# A nanobody against NADH-quinone oxidoreductase subunit C

Let me begin with an arginine. It sat on a target loop with other arginines close by, a patch of positive charge beside strands bearing aromatic and aliphatic side chains. The target was NADH-quinone oxidoreductase subunit C from a Candidatus Bathyarchaeota archaeon, possibly just one domain of it. Every structure and outcome I describe was computed, and none was measured.

Target sequence: MRGRGPEKELAEEVKALLGGKCLEANPSRPRRLFIRVKAEDYKDAVKRLVEEKGMTHISTITGVDTGKEIEILAHLFGRGVELTVTTAISREDPRIESITDILPGAAFYEREIYDLLGVRFEGHPNLKRVLLPDDWPEGVYPLRKDFKPGSSNSKGE

Starting nanobody, 120 residues: QVQLQESGGGLVQAGGSLRLSCAASGSFRYIFEWDWDRQAPGKQRELVATIYTAYGTDYADSVKGRFTISRDNAKNTVYLQMNSLKPEDTAVYYCNAFAIWDGSPFKEYWGQGTQVTVSS

The two are predicted to dock like this:
């Protein structure tokens, strides 16, 4: 018991739970755990973490266009540990399963990512624009790395 | 390719103050958290302070009330204001970030360290 923080204990449990689906686990900081899974394993990983490891709160979901891929980061909380589930999806056809049926609090965060990055969350109950104006051009996403402010007005600006 | 660089260290008398800075060599696409660690000679590295993008701050008990972490997103910089310094605060101070750099996946980034020496 001495010498193990809750994040290190959780990391061992998550590796045992997810097996080969847990591509990385980093418990290097107090009360923080970062894990990586493939996109096809993302929803199942979240489901098992919520149901079997007490990660019952969603703090936020972040999407980031790295220029190579879009990273999806789901930040969960439980057992005094912030657990981040990270995965990457294609920039060209960005889709991933929604986790709203596991964590209803994810709904708005997924809509934000859809709106600003164009990621389709399959199974989302109401995947509609939330932040951008109604007349914003379809297919133009302001948080994409290749977005240029004039590009939203491609007809000469 | 990403470099974090600490500055603002030096020699100070007990009771004095210092402000450390840590700046990235460019812009992160996303920062989840910044940390400050320290390591005194012959001791293990310890977490001193944390600031999150989505949450607040957290401090080691030994510095609570004396140190303040803050950040400036426009400059990709984190700060540590250290007041009421004690000889026990003498250490090399390191910054750390959990973040996404351009073209890279989410991971840890470490600084090189800056020496703080508090004379009695």
């Amino acid at each position: 018991m001495r010498g193990r923080g809750p994040e290190k204990e959780l990391a061992e449990e998550v590796k045992a739970l997810l097996g080969g689906k847990c591509l990385e686990a980093n418990p290097s900081r107090p009360r923080r755990l970062f894990i990586r899974v493939k996109a096809e394993d993302y929803k199942d990983a979240v489901k098992r973490l919520v149901e079997e490891k007490g990660m019952t709160h969603i703090s936020t979901i972040t999407g980031v266009d790295t220029g190579k891929e879009i990273e999806i980061l789901a930040h969960l909380f439980g057992r005094g540990v912030e657990l981040t589930v990270t995965t990457a999806i294609s920039r060209e056809d960005p889709r991933i399963e929604s986790i709203t049926d596991i964590l209803p609090g994810a709904a708005f965060y997924e809509r934000e990512i859809y709106d600003l990055l164009g990621v389709r969350f399959e199974g989302h109950p109401n995947l509609k624009r939330v932040l951008l104006p109604d007349d914003w051009p379809e297919g133009v996403y302001p948080l994409r790395k290749d977005f240029k402010p004039g590009s939203s007005n491609s007809k000469g600006e | 390719q990403v470099q974090l660089q600490e500055s603002g260290g030096g020699l100070v008398q007990a009771g004095g103050s210092l402000r450390l800075s840590c700046a990235a060599s460019g812009s992160f696409r996303y920062i989840f958290e910044w940390d400050w660690d320290r390591q005194a000679p012959g001791k293990q590295r310890e977490l001193v302070a944390t600031i999150y993008t989505a949450y607040g701050t957290d401090y080691a008990d030994s510095v609570k009330g004396r140190f303040t972490i803050s950040r400036d997103n426009a400059k990709n910089t984190v700060y540590l204001q250290m007041n009421s310094l004690k000889p026990e605060d003498t250490a090399v101070y390191y910054c750390n970030a959990f973040a996404i750099w351009d073209g890279s996946p989410f991971k840890e980034y470490w600084g090189q360290g800056t020496q703080v020496t508090v004379s009695s």

I number each chain sequentially, without an antibody numbering scheme. That arginine was the target's Arg29, and it formed salt bridges with the binder's Asp35 and Asp37. The binder had an Arg29 of its own, so watch whose is whose. Mutations always refer to the binder, and each mutant was compared with the best so far, which I call the working design.

## 1. D58S

Here's the takeaway for D58S: predicted binding deteriorated sharply. The binder's Asp58, in CDR2, had formed a salt bridge with the target's Arg31. With serine, no reliable pose emerged. Serine is shorter and uncharged, so the lost charge pairing was a plausible cause.

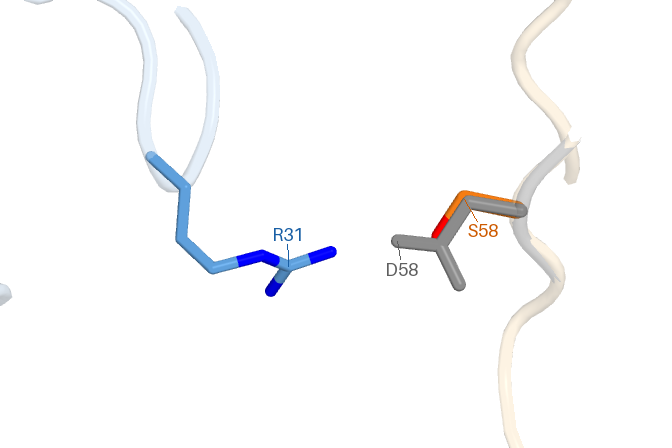
D58S beside the target's Arg31, with the old side chain gray, the new one orange and target residues blue. Each close-up shows one of several predicted models, with close polar atoms joined by dashes; some don't hold up in repeat predictions, and the text doesn't count them.

## 2. Y55R

Taken on its own, Y55R appeared to be binding-neutral in the prediction. Tyr55, in CDR2, had packed against and hydrogen-bonded to the target's Ser59 and Glu82. Arginine replaced all that with a salt bridge to Glu82, apparently an even trade. The working design kept its tyrosine.

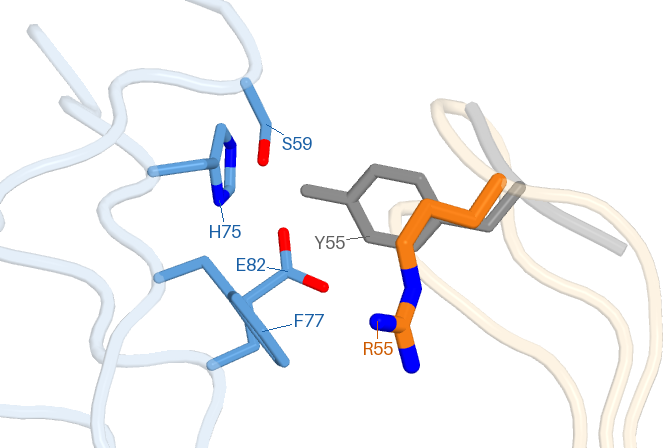
Y55R with the target's Ser59, His75, Phe77 and Glu82.

## 3. F106I

Here's my read on F106I: probably a large loss in predicted affinity. Phe106, in CDR3, had rested on the target's Phe34, Leu73 and Thr86, and the mutant could not be placed with confidence. Isoleucine is hydrophobic too, so I suspect this surface needed the reach and flat face of a ring.

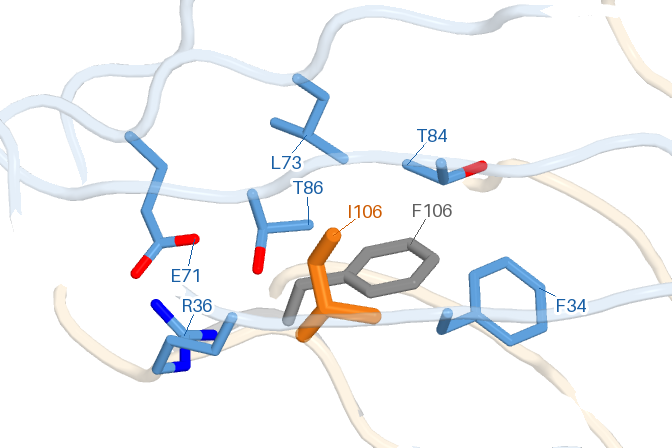
F106I with the target's Phe34, Leu73 and Thr86.

## 4. F32I+Y52F+A54S

The takeaway for F32I+Y52F+A54S was that modelled binding fell steeply, leaving no dependable pose. In CDR1, Phe32 had packed on the target's Phe34 and His75. In CDR2, Tyr52 had packed against and hydrogen-bonded to the target's Arg32, while Ala54 had no consistent partner. Phenylalanine lacks tyrosine's hydroxyl, which may have mattered, but I could not separate the three mutations.

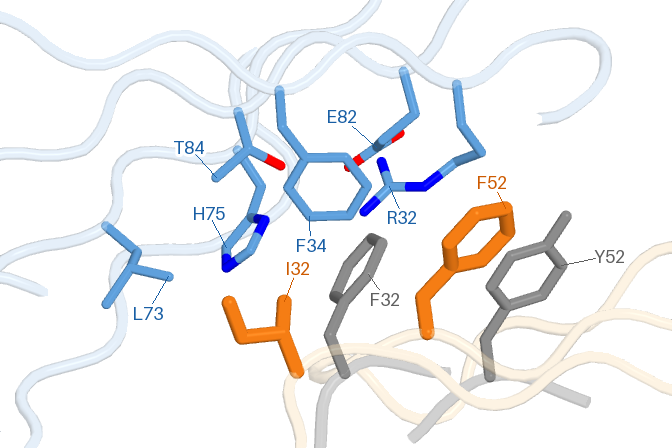
F32I and Y52F with the target's Arg32, Phe34 and His75.

## 5. P105Q

Taken on its own, P105Q appeared to strongly disfavor predicted binding. Pro105, in CDR3, had only grazed the target's Arg36 and Glu71, yet the mutant had no convincing pose. Such light contacts did not explain the loss. Proline restricts the backbone, so it may have been holding the loop in shape.

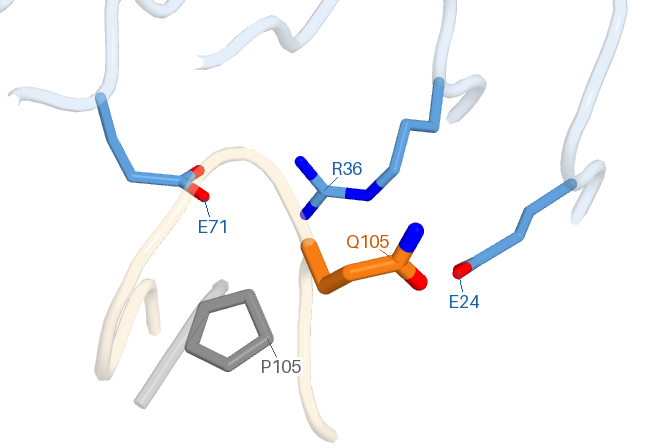
P105Q with the target's Glu24, Arg36 and Glu71.

## 6. P105K

My read on P105K was a large drop in predicted affinity. Lysine could in principle have paired with the target's Glu71, though the target's Arg36 was also near. Again the pose was uncertain. Neutral and charged replacements had now fared alike, which fitted a structural role for the proline.

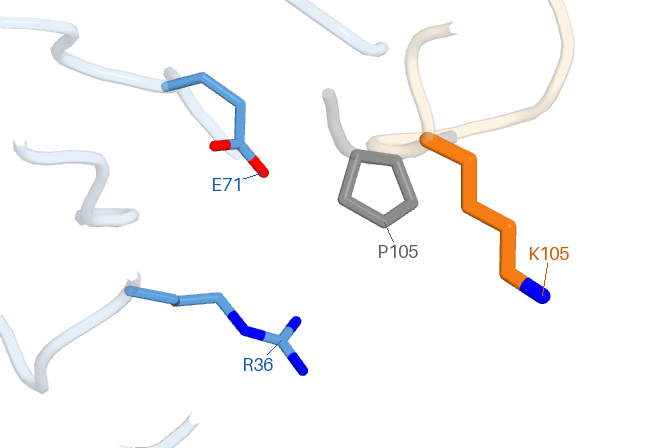
P105K with the target's Arg36 and Glu71.

## 7. Y55N+D58R+E108W

Here's the takeaway for Y55N+D58R+E108W: computed binding deteriorated badly, and no trustworthy pose remained. Tyr55 had engaged the target's Ser59 and Glu82, Asp58 had paired with its Arg31, and Glu108, in CDR3, had hydrogen-bonded to its Asn26 and Ser28. The mutant removed acids facing a basic loop and put an arginine where it might repel Arg31. Any of these mutations could have contributed.

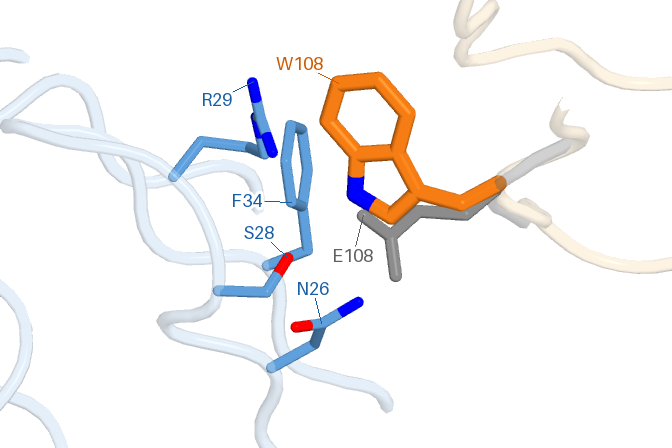
E108W with the target's Asn26, Ser28, Arg29 and Phe34.

## 8. F32I+G56R+S104G

Taken together, F32I+G56R+S104G appeared to favor binding in the model, and this mutant became the working design. Gly56, in CDR2, had lacked a steady partner, whereas arginine packed on the target's Phe77 and formed a salt bridge with its Glu82. Ile32 held on to the target's Phe34 but let go of His75. In CDR3, Ser104 had brushed the target's Thr66, and glycine brushed its Arg36 instead.

Elsewhere, the binder's Glu33 and Tyr52 gained packing on the target's Arg32 and Glu82, respectively. There were costs too: Ile100 left the target's Thr66 and Glu71, Gly103 lost its backbone hydrogen bond to Thr66, and the binder's Arg29 sat near the like charge of the target's Lys145. Arg56 was a tempting explanation for the gain, but it was never tested alone.

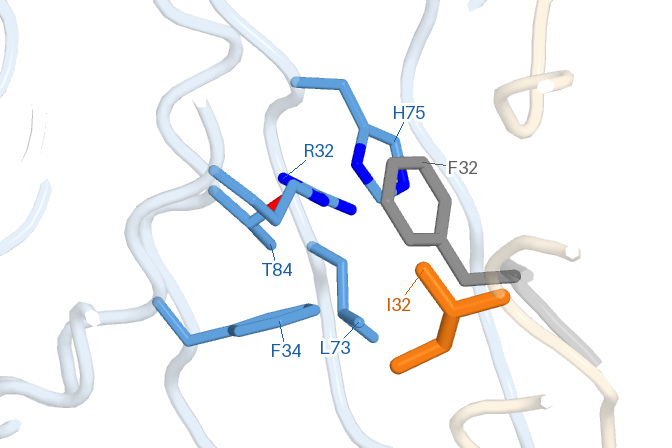
F32I with the target's Phe34, Leu73 and His75.

## 9. R29Y

Here's my read on R29Y: probably no real difference in predicted affinity. The binder's Arg29, in CDR1, had hydrogen-bonded to the backbone of the target's Asp65 and packed on Lys145 despite their shared charge. Tyrosine bonded to the backbone of the target's Thr66 and packed on Thr66 and Lys145. The charge conflict went away, but so did the bridge from the binder's Asp58 to the target's Arg31, and perhaps these offset each other. Arginine stayed.

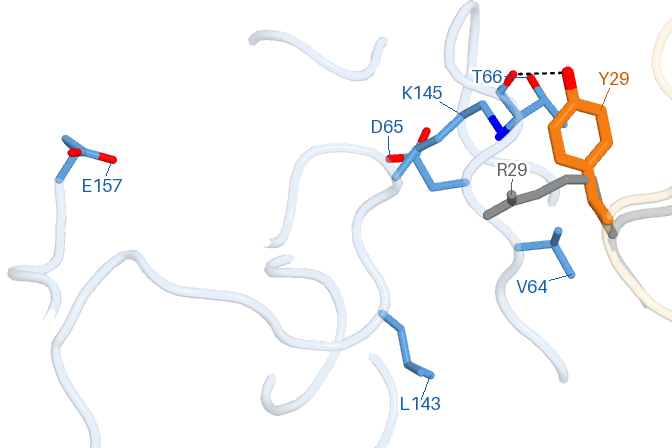
R29Y with the target's Asp65, Thr66 and Lys145.

## 10. F98K+F106Y+E108D

For F98K+F106Y+E108D, the takeaway was much weaker predicted binding, with no credible pose. All three positions lay in CDR3. Phe98 had packed on the target's Arg29 and Phe34, Phe106 on its Phe34 and Thr86, and Glu108 had by now formed a salt bridge with its Arg29. A lysine facing that arginine looked unfavorable, and aspartate shortened the acid's reach, but this mutant could not apportion the loss.

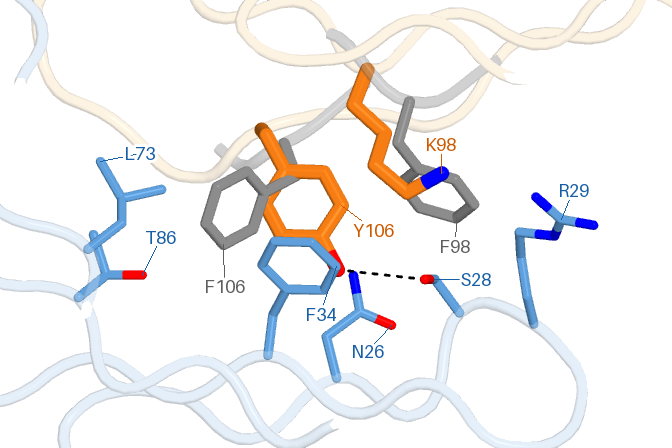
F106Y and F98K with the target's Asn26, Arg29, Phe34 and Thr86.

## 11. I32L+Y52L+G104R

As a set, I32L+Y52L+G104R appeared to disfavor modelled binding heavily, and the complex could not be confidently built. Ile32 had packed on the target's Phe34, Tyr52 on its Arg32 and Glu82, and Gly104 had just reached its Arg36. Losing the tyrosine ring or bringing an arginine toward Arg36 might each have hurt.

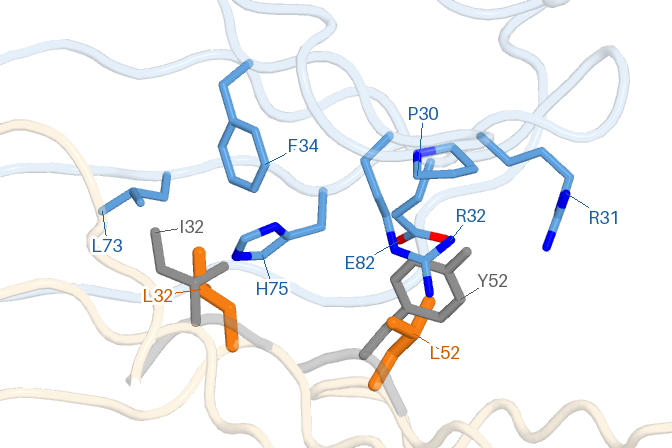
I32L and Y52L with the target's Arg32, Phe34 and Glu82.

## 12. Y30D+A54N+I100T

My read on Y30D+A54N+I100T was a probable loss in computed affinity, and the pose shifted. Tyr30, in CDR1, had covered the target's Thr62 and Val64, while aspartate paired with its Lys145 instead. Ala54 had come to rest on the target's Ser59 and Thr60, and asparagine hydrogen-bonded to Thr60 and packed on Thr62. Ile100 had packed on the target's Val64 and Leu73, but threonine found no lasting contact.

The binder also lost packing on the target's Pro30 and Arg32, and its Glu33 approached the like-charged Glu82. I inferred that the new contacts did not repay the lost packing.

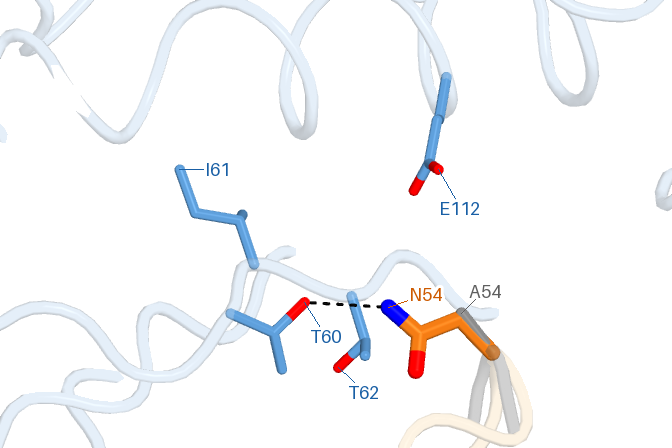
A54N with the target's Thr60 and Thr62.

## 13. Y30W+D58A+G104L

Here's the takeaway for Y30W+D58A+G104L: predicted binding deteriorated severely, with the pose left unresolved. Tryptophan added bulk where Tyr30 had met the target's Thr62 and Val64, and leucine did so where Gly104 had skimmed its Arg36. Alanine removed the charge that paired with the target's Arg31. That echoed D58S, although crowding could also have contributed.

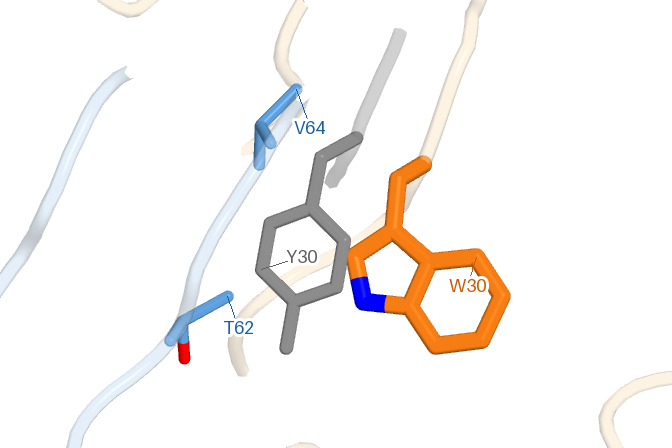
Y30W with the target's Thr62 and Val64.

## 14. R29L+I32V+T53A

Taken together, R29L+I32V+T53A appeared to disfavor predicted binding by a wide margin. Leu29 packed on the target's Thr66, giving up arginine's contacts with Lys145 and the Asp65 backbone. Val32, like isoleucine, still met the target's Phe34. Thr53, in CDR2, had packed on the target's Thr60 and His75, and alanine kept only His75. Every side chain had shrunk, so the interface may simply have been less well filled.

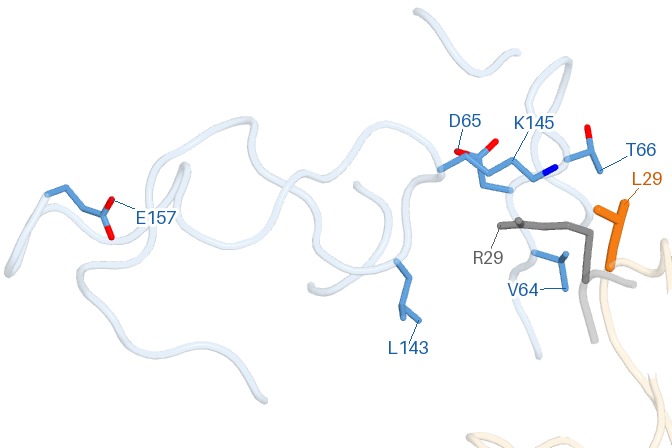
R29L with the target's Asp65, Thr66 and Lys145.

## 15. I32Y+F98L+D102S

Here's my read on I32Y+F98L+D102S: probably a major loss in modelled affinity, with no pose I could rely on. Ile32 and Phe98 had both packed on the target's Phe34, and Phe98 also on its Arg29. Asp102, in CDR3, had lightly touched the target's Thr66 and Lys145. Reshaping two neighbors of Phe34 at once may have spoiled the fit, though the lost acid was also a candidate.

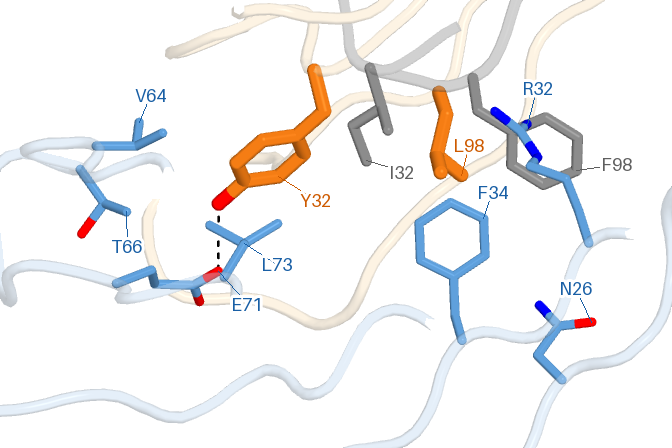
I32Y and F98L with the target's Arg32, Phe34 and Leu73.

## 16. F106Y

The takeaway for F106Y was that predicted binding improved greatly, making this the working design. Phe106 had packed on the target's Phe34 and Thr86. Tyrosine kept Phe34 and added hydrogen bonds to the target's Glu24 and Asn26, presumably through its hydroxyl. The binder's Gly103 regained its backbone bond to the target's Thr66, and its Arg29 escaped the charge conflict with Lys145, although its Glu108 lost the bridge to the target's Arg29.

Recall that this same mutation had been part of mutant 10. The loss there likely came from F98K, E108D or the combination.

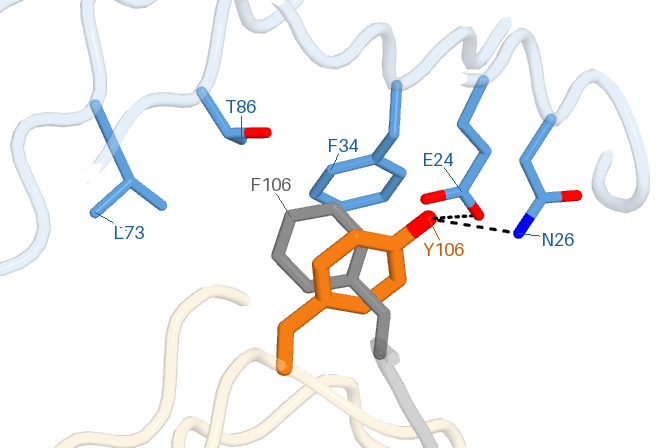
F106Y with the target's Glu24, Asn26 and Phe34.

## What the predictions favored

The best design overall carried F32I+G56R+S104G+F106Y. Its predicted binding was far better than the start's, and its interface was modelled with confidence.

Final sequence: QVQLQESGGGLVQAGGSLRLSCAASGSFRYIIEWDWDRQAPGKQRELVATIYTAYRTDYADSVKGRFTISRDNAKNTVYLQMNSLKPEDTAVYYCNAFAIWDGGPYKEYWGQGTQVTVSS

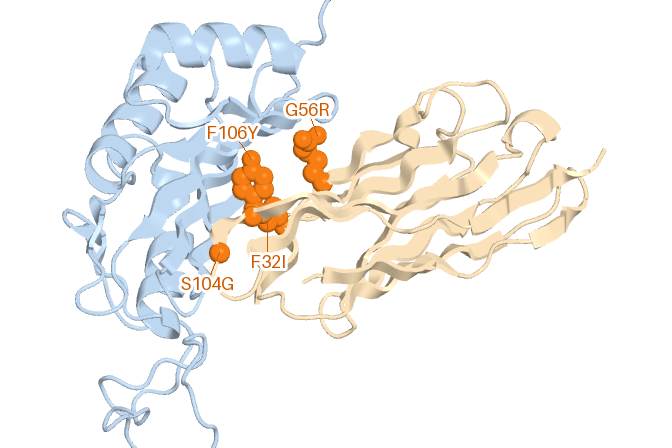
The final complex, with the target pale blue, the binder pale orange and side chains that differ from the start as orange spheres.

So what did this target want? The predictions favored hydrophobic cover over its Phe34, Val64 and Leu73, supplied by the binder's Tyr30, Ile32, Phe98 and Ile100. The clearest preference was at binder position 106, for an aromatic ring with a hydroxyl able to reach the target's Glu24 and Asn26.

Around that core, the models favored complementary charges. The binder's Asp35 and Asp37 met the target's Arg29, Asp58 met Arg31, Glu33 met Arg32 alongside the Tyr52 ring, and Asp102 met Lys145. The binder's Arg56 paired with the target's Glu82, though its benefit was seen only in combination. Binder position 29 accepted arginine or tyrosine, as did position 55.

The single mutants argued against replacing the binder's Pro105, removing the acid at 58 or losing the ring at 106. More tentatively, the combined mutants argued against positive charge facing the target's arginines, bulk at binder position 104, and trading hydrophobic packing for small polar side chains.